Student: The target is a nuclear transport factor 2 family protein from Hyphomicrobiales.

Target sequence: MTQDSSEEAAIRAAESALYAAMIAVDLAALDKVLSPDLSYIHSTAVAEGKAEYLDRVKARHYDYNSIASRDVVMRIRGDLAVMNGTLDMAVATAGGPNLMMTLLFVLIWTKQDGRWLLSLRQAINAGVRPA

Starting binder: MNAEKLTDREVLDAFEREARRYFPEAVEEFRDVVRSKGGERPFVDATRRALREVLAGETPEEKALAVSIFFALLAT

Structure prediction before any mutation:
Amino acid sequence: MTQDSSEEAAIRAAESALYAAMIAVDLAALDKVLSPDLSYIHSTAVAEGKAEYLDRVKARHYDYNSIASRDVVMRIRGDLAVMNGTLDMAVATAGGPNLMMTLLFVLIWTKQDGRWLLSLRQAINAGVRPA
Amino acid sequence: MNAEKLTDREVLDAFEREARRYFPEAVEEFRDVVRSKGGERPFVDATRRALREVLAGETPEEKALAVSIFFALLAT
Repeated sequence: MTQDSSEEAAIRAAESALYAAMIAVDLAALDKVLSPDLSYIHSTAVAEGKAEYLDRVKARHYDYNSIASRDVVMRIRGDLAVMNGTLDMAVATAGGPNLMMTLLFVLIWTKQDGRWLLSLRQAINAGVRPA
Repeated sequence: MNAEKLTDREVLDAFEREARRYFPEAVEEFRDVVRSKGGERPFVDATRRALREVLAGETPEEKALAVSIFFALLAT
């Protein structure tokens, strides 16, 4: 049994915690999983740091109904991990329809003080349908 | 209107005018986001693409969908 399989499980748990916190608008949980040096790059190509992203979630500018990853590939190199795959996100807009977004994503995780934290997120639109 | 000939500010203004017909609350949220980033420049390319889709729509429903997709892209 390699250390990578236990680290893989820890990173997948951190990914799950991230999505649950985004859906629940749980700012304390987000703070625990997001690295201080986070770069969150939206499908518009606009990037936000940790403080900016948390402010937008707090303001309910981002309203996520469900988030699930699939076809995930992970490569771990010491305290750095690169994860990519497909993401299905159901997103609500103020006064608008609920849309299911299919995205291609990349996540970069860094291990800090024994914990895997999200340092970079980028996603691009790969499809949209009614949720 | 030709989205390719608009300046950066004109693109955002035109998109917001179209979008306000359908989702005025979301437009005000978007204006807050643009202001917090110091202006329109980071959003211009995405907004220009969205405006093209809105203008290409043949029905109010198609235009509203194009607008809602843009707001979903901002969140994702």

Tutor: All structures and effects on binding here are computed, not measured.

Student: What happens with Ala26→Trp and Asp32→Arg in the binder?

Tutor: A large predicted loss. Loop residue Ala26 originally grazes the target's Thr93 and Ala94, and Asp32 in helix 2 grazes its His61. The variant has no reliable placement, so neither added bulk nor reversed charge can be singled out.

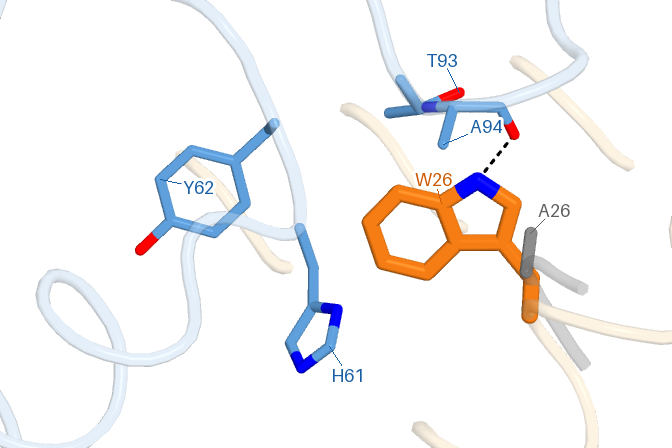
Ala26→Trp near target His61, Thr93 and Ala94, with the old side chain gray, the new one orange and target residues blue. Only one of the repeated predictions is pictured each time, with dashes for its possible hydrogen bonds; a bond that most other predictions lack is treated as absent in the text.

Student: And Leu65→Phe, Ser68→Thr and Thr76→Tyr?

Tutor: That ranks far worse, again without a trustworthy complex. The binder's terminal Thr76 nestles against target Met89, Met101 and Leu103 and hydrogen-bonds to Ser43 and Arg121. Tyrosine may be too big there, though the helix 4 changes could contribute.

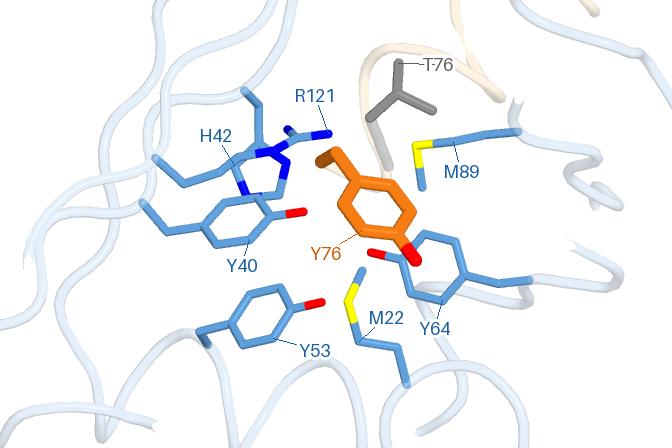
Thr76→Tyr, overlaid on the earlier design's pose, near target Tyr40, Met89 and Arg121.

Student: What about Phe23→Leu, Pro42→Trp and Leu74→Tyr?

Tutor: The set is predicted to be very harmful. Leu23 shifts along the target's loop from Pro97 toward Ala94, while both new aromatics lie against its Thr44 and Val46. Binder helix 2 loses contacts with target Arg56, suggesting that the bulk displaces it.

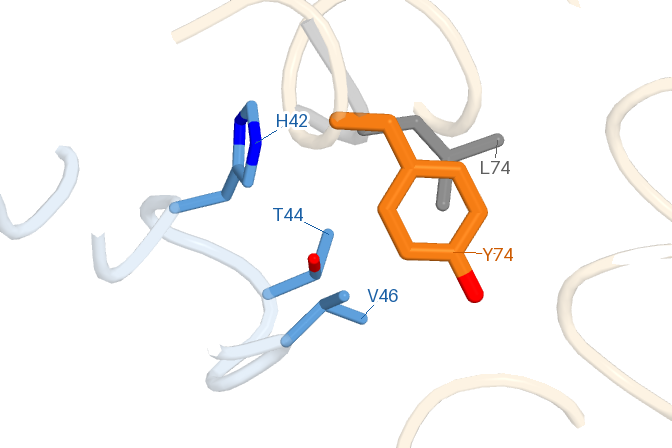
Leu74→Tyr beside target His42, Thr44 and Val46.

Student: How do Ser36→Asp and Leu73→Ser fare?

Tutor: They give a predicted gain and define the current lead. In helix 2, Asp36 turns a hydrogen bond with target Arg56 into a salt bridge. In helix 4, Ser73 gives up leucine's packing against target Ser43, Met101 and Asn125, but its backbone hydrogen-bonds to Ser43. Charge pairing is a plausible cause, though not isolated.

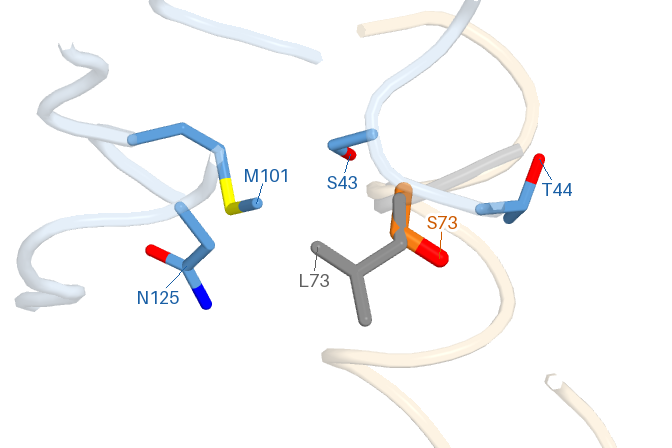
Leu73→Ser near target Ser43, Met101 and Asn125.

Student: On that lead, what do Phe23→Trp, Leu65→Ile and Ile69→Ala do?

Tutor: The design ranks worse. Trp23 extends its contact to target Gly95, Ile65 remains peripheral, and Ala69 still meets target Val128 with a smaller side chain. The binder's Asp36 loses its salt bridge, which may outweigh the added packing.

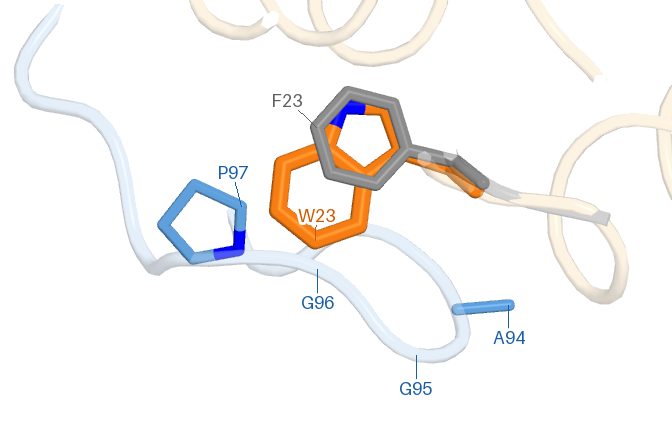
Phe23→Trp beside the target loop from Ala94 to Pro97.

Student: Suppose we take Asp32→Asn, Arg49→Met and Ala72→Phe?

Tutor: The predicted loss is large. Positions 32 and 49 hardly engage the target either way. In helix 4, Phe72 spreads beyond alanine's target partners, Val91 and Met101, to Ala90, Leu99 and Met100. Yet Asp36's salt bridge disappears, so the ring may be wedging the binder out of position.

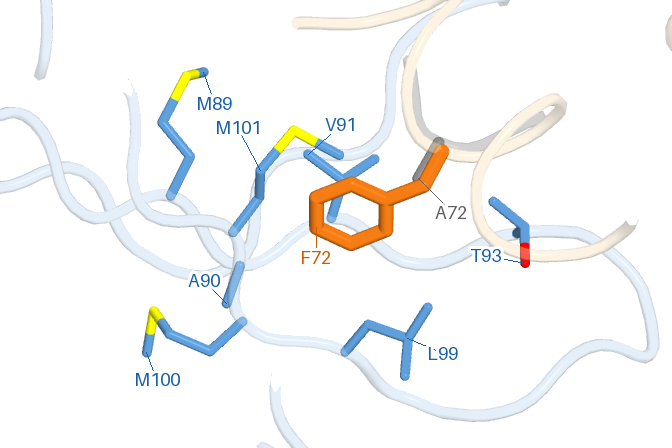
Ala72→Phe among target Val91, Leu99 and Met101.

Student: What of Phe23→Leu, Ala26→Gln, Val33→Trp and Glu40→Asp?

Tutor: These are predicted to be helpful, and all enter the current lead. In helix 2, Trp33 keeps valine's contact with target Arg56 and trades His61 for Val46 and Tyr62. Its broad ring probably spans this surface better, though the credit is shared. Leu23 touches target Gly95, Gln26 only brushes that loop, and Asp40 has no lasting partner.

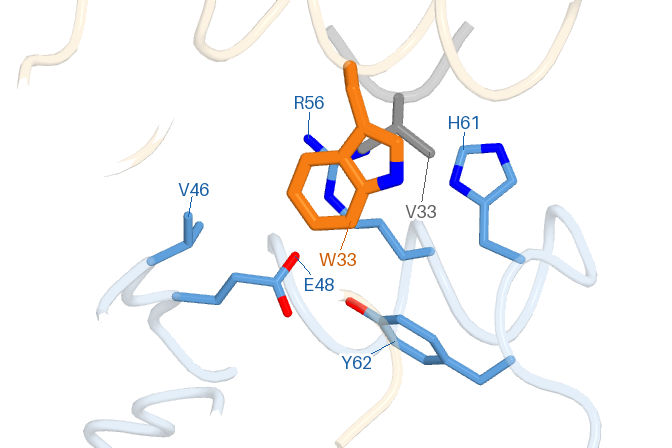
Val33→Trp among target Val46, Arg56, His61 and Tyr62.

Student: And Glu29→Tyr, Asp36→Asn and Ala46→Ile?

Tutor: Together they rank much worse. Tyr29 adds target Tyr62 to its His61 contact, and Ile46 in helix 3 still rests on target Thr44. Neutral Asn36 cannot form the salt bridge and scarcely reaches target Arg56, a likely cost.

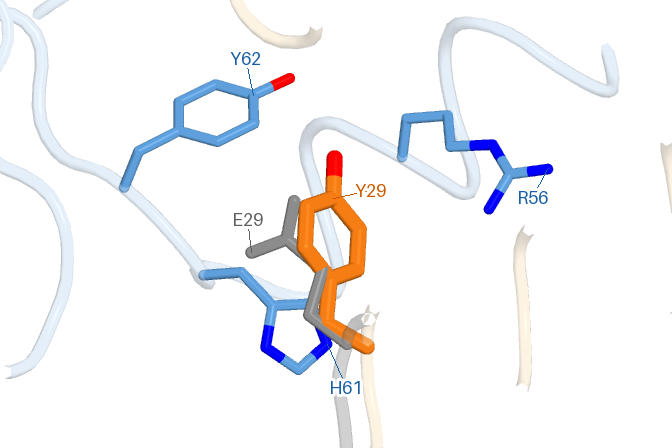
Glu29→Tyr near target Arg56, His61 and Tyr62.

Student: What comes of Gln26→Asp, Pro42→Arg and Ser68→Phe?

Tutor: A predicted gain, so the current lead takes all three. Asp26 settles against target Thr93 and Ala94 and hydrogen-bonds to the backbone of Ala94 and Gly95; a short carboxylate seems well suited to a loop's exposed amides. Arg42 retains target Ala45 and Val46, and Phe68 retains Pro97. The binder's Glu29 also gains a hydrogen bond to the backbone of target His61.

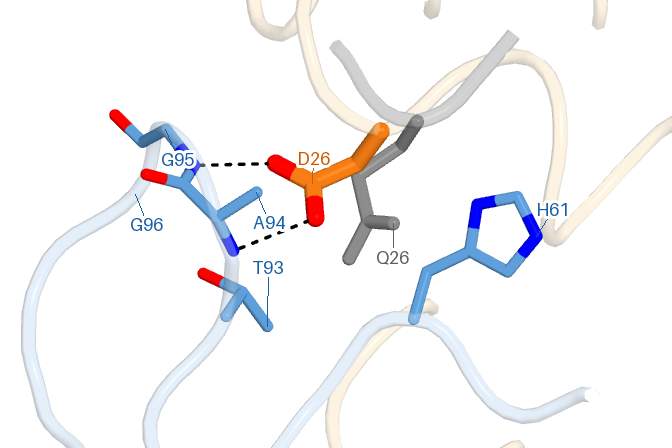
Gln26→Asp beside target Thr93, Ala94 and Gly95.

Student: How about Asp36→Tyr, Lys37→His, Arg49→His and Ser73→Tyr?

Tutor: They are predicted to be harmful. Tyr36 leaves target Arg56 for Asp55, and neighboring His37 exchanges the salt bridge with target Glu52 for hydrogen bonds to Glu48 and Arg56. His49 has no stable contact, while Tyr73 reaches target Met101 and Asn125. The new contacts apparently cannot replace the charge pairs.

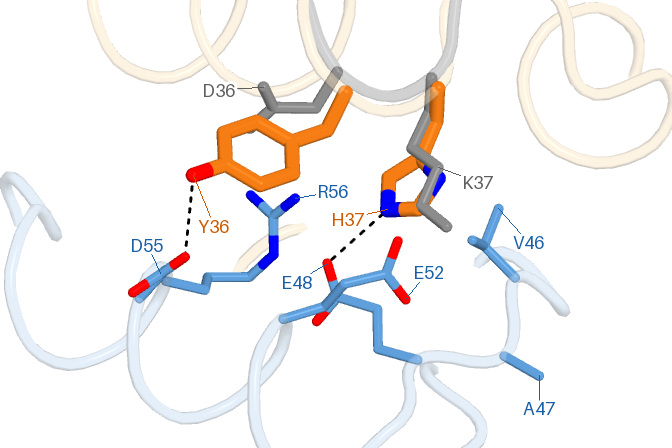
Lys37→His and Asp36→Tyr near target Glu48, Glu52, Asp55 and Arg56.

Student: And Asp36→Glu, Lys37→Met, Arg42→Tyr and Ile69→Leu?

Tutor: This brings a large predicted loss. Glu36 preserves its salt bridge, and Tyr42 and Leu69 keep their predecessors' partners. Met37 loses both the pairing with target Glu52 and the hydrogen bond to Ala47's backbone, suggesting that lysine's charged tip matters.

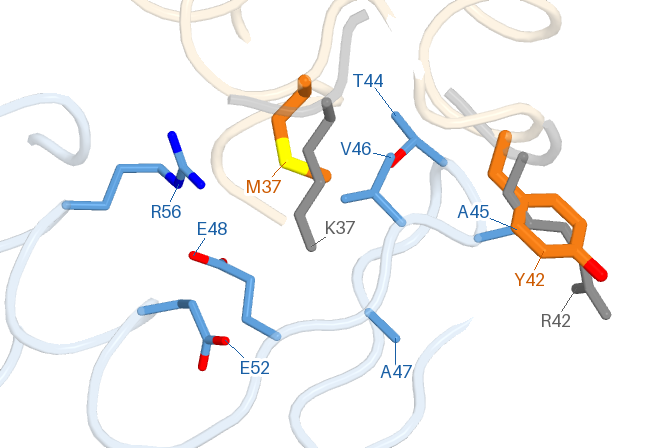
Lys37→Met and Arg42→Tyr near target Ala45, Val46, Ala47 and Glu52.

Student: What do Glu28→Asp, Glu29→Gln, Phe70→His and Ala72→Phe do?

Tutor: The variant ranks far worse. Asp28 and Gln29 both pack less against target His61, although Gln29 keeps the hydrogen bond. His70 stays marginal. Phe72 again broadens its contacts, while binder Ser73 loses its bond to target Ser43, which could reflect crowding.

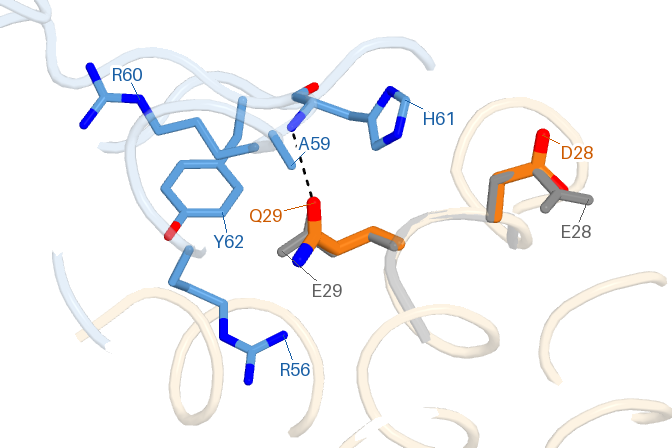
Glu29→Gln and Glu28→Asp near target Arg60, His61 and Tyr62.

Student: What if Asp36→Tyr is paired with Thr76→Tyr?

Tutor: The pair is predicted to be severely harmful, and no dependable binding arrangement emerges. An earlier variant with Tyr36 still had one, whereas neither with Tyr76 does. That points to overfilling the target's pocket around Met89 and Leu103.

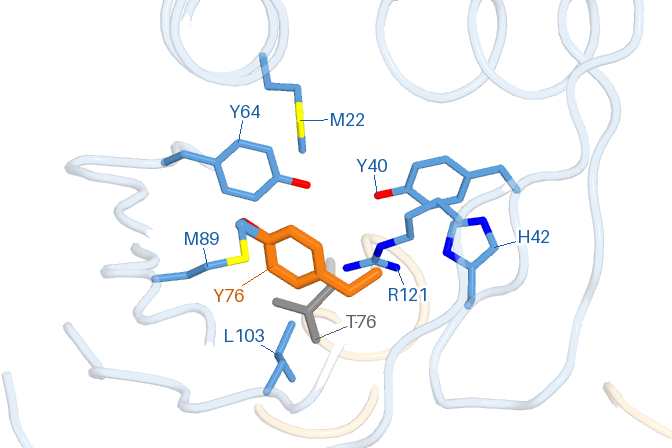
Thr76→Tyr near target Met89, Leu103 and Arg121.

Student: And Asp26→Gln with Trp33→Tyr?

Tutor: They rank much worse. Gln26 keeps a hydrogen bond to target Ala94 but loses the one to Gly95, along with its packing. Tyr33 touches only target Arg56, where tryptophan also covers His42, Val46 and Glu48. Either retreat could matter.

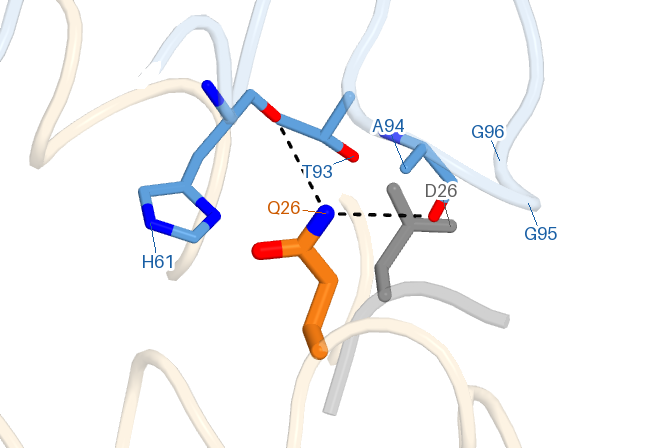
Asp26→Gln beside target Thr93, Ala94 and Gly95.

Student: What about Asp26→Leu, Ile69→Ala and Ala75→Gly?

Tutor: The predicted loss is large. Leu26, whose side chain cannot hydrogen-bond, leaves the target's Ala94 loop for His61. Ala69 hardly reaches target Val128. At the end of helix 4, Gly75 makes backbone hydrogen bonds but loses alanine's packing against target Tyr62 and Val91. Even small nonpolar groups may count here.

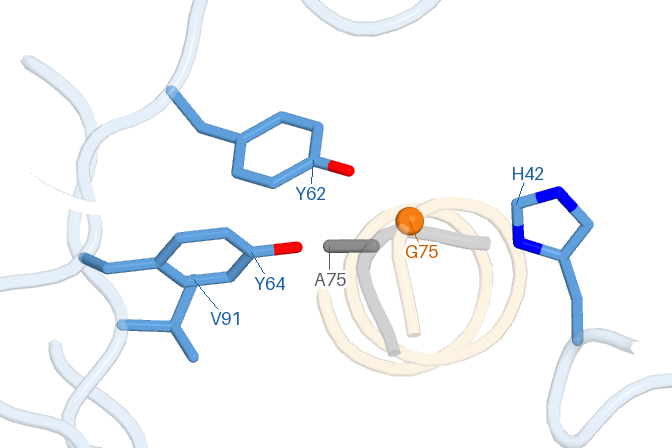
Ala75→Gly near target Tyr62, Tyr64 and Val91.

Student: How do Asp26→Asn and Glu29→Leu compare?

Tutor: They rank worse than the current lead. Asn26 retains only the hydrogen bond to target Ala94. Leu29 still touches target His61 but loses the bond to its backbone and the contact with Tyr62. Binder Trp33 also shifts, so the carboxylates may help position this region.

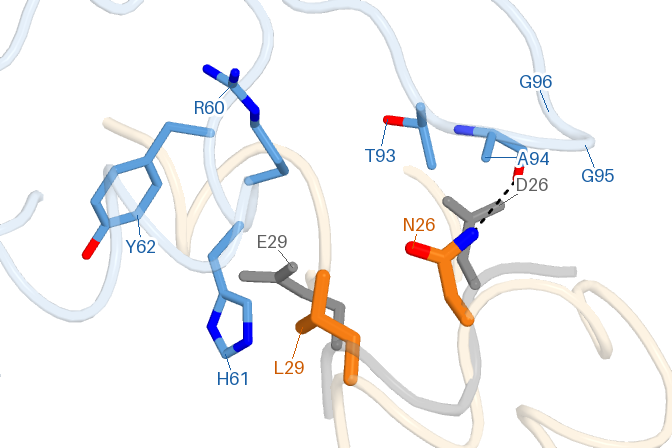
Asp26→Asn and Glu29→Leu near target His61, Tyr62, Ala94 and Gly95.

Student: Which design is best overall?

Tutor: The current lead, which ranks far better than the start and has a confidently predicted interface. It carries Phe23→Leu, Ala26→Asp, Val33→Trp, Ser36→Asp, Glu40→Asp, Pro42→Arg, Ser68→Phe and Leu73→Ser.

Its sequence: MNAEKLTDREVLDAFEREARRYLPEDVEEFRDWVRDKGGDRRFVDATRRALREVLAGETPEEKALAVFIFFASLAT

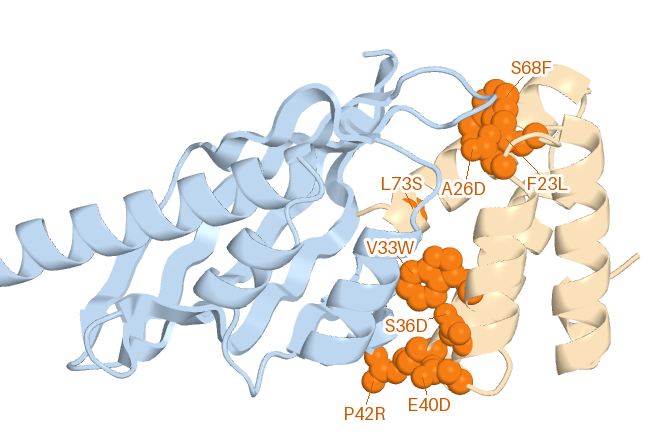
The whole final complex, with the target pale blue, the binder pale orange and side chains that differ from the start as orange spheres.

Student: What does this target want from a binder?

Tutor: Changes always came in groups, so individual preferences are inferences. The predictions favor Asp26 against the backbone of target Ala94 and Gly95, and Glu29 beside target His61. Along helix 2, they favor a broad aromatic, Trp33, across target His42, Val46 and Arg56, followed by complementary charges: Asp36 for target Arg56 and Lys37 for target Glu52.

At the binder's C-terminal end, they favor compact residues: Ala72 against target Met101, Ala75 against target Tyr62 and Val91, and Thr76, which combines hydrogen bonding with nonpolar packing. They weigh against large rings at binder positions 72 and 76, neutralizing 26, 29, 36 or 37, and trimming Ile69 or Ala75. Extra contact area appears to be a poor trade when it disturbs the salt bridges or backbone hydrogen bonds.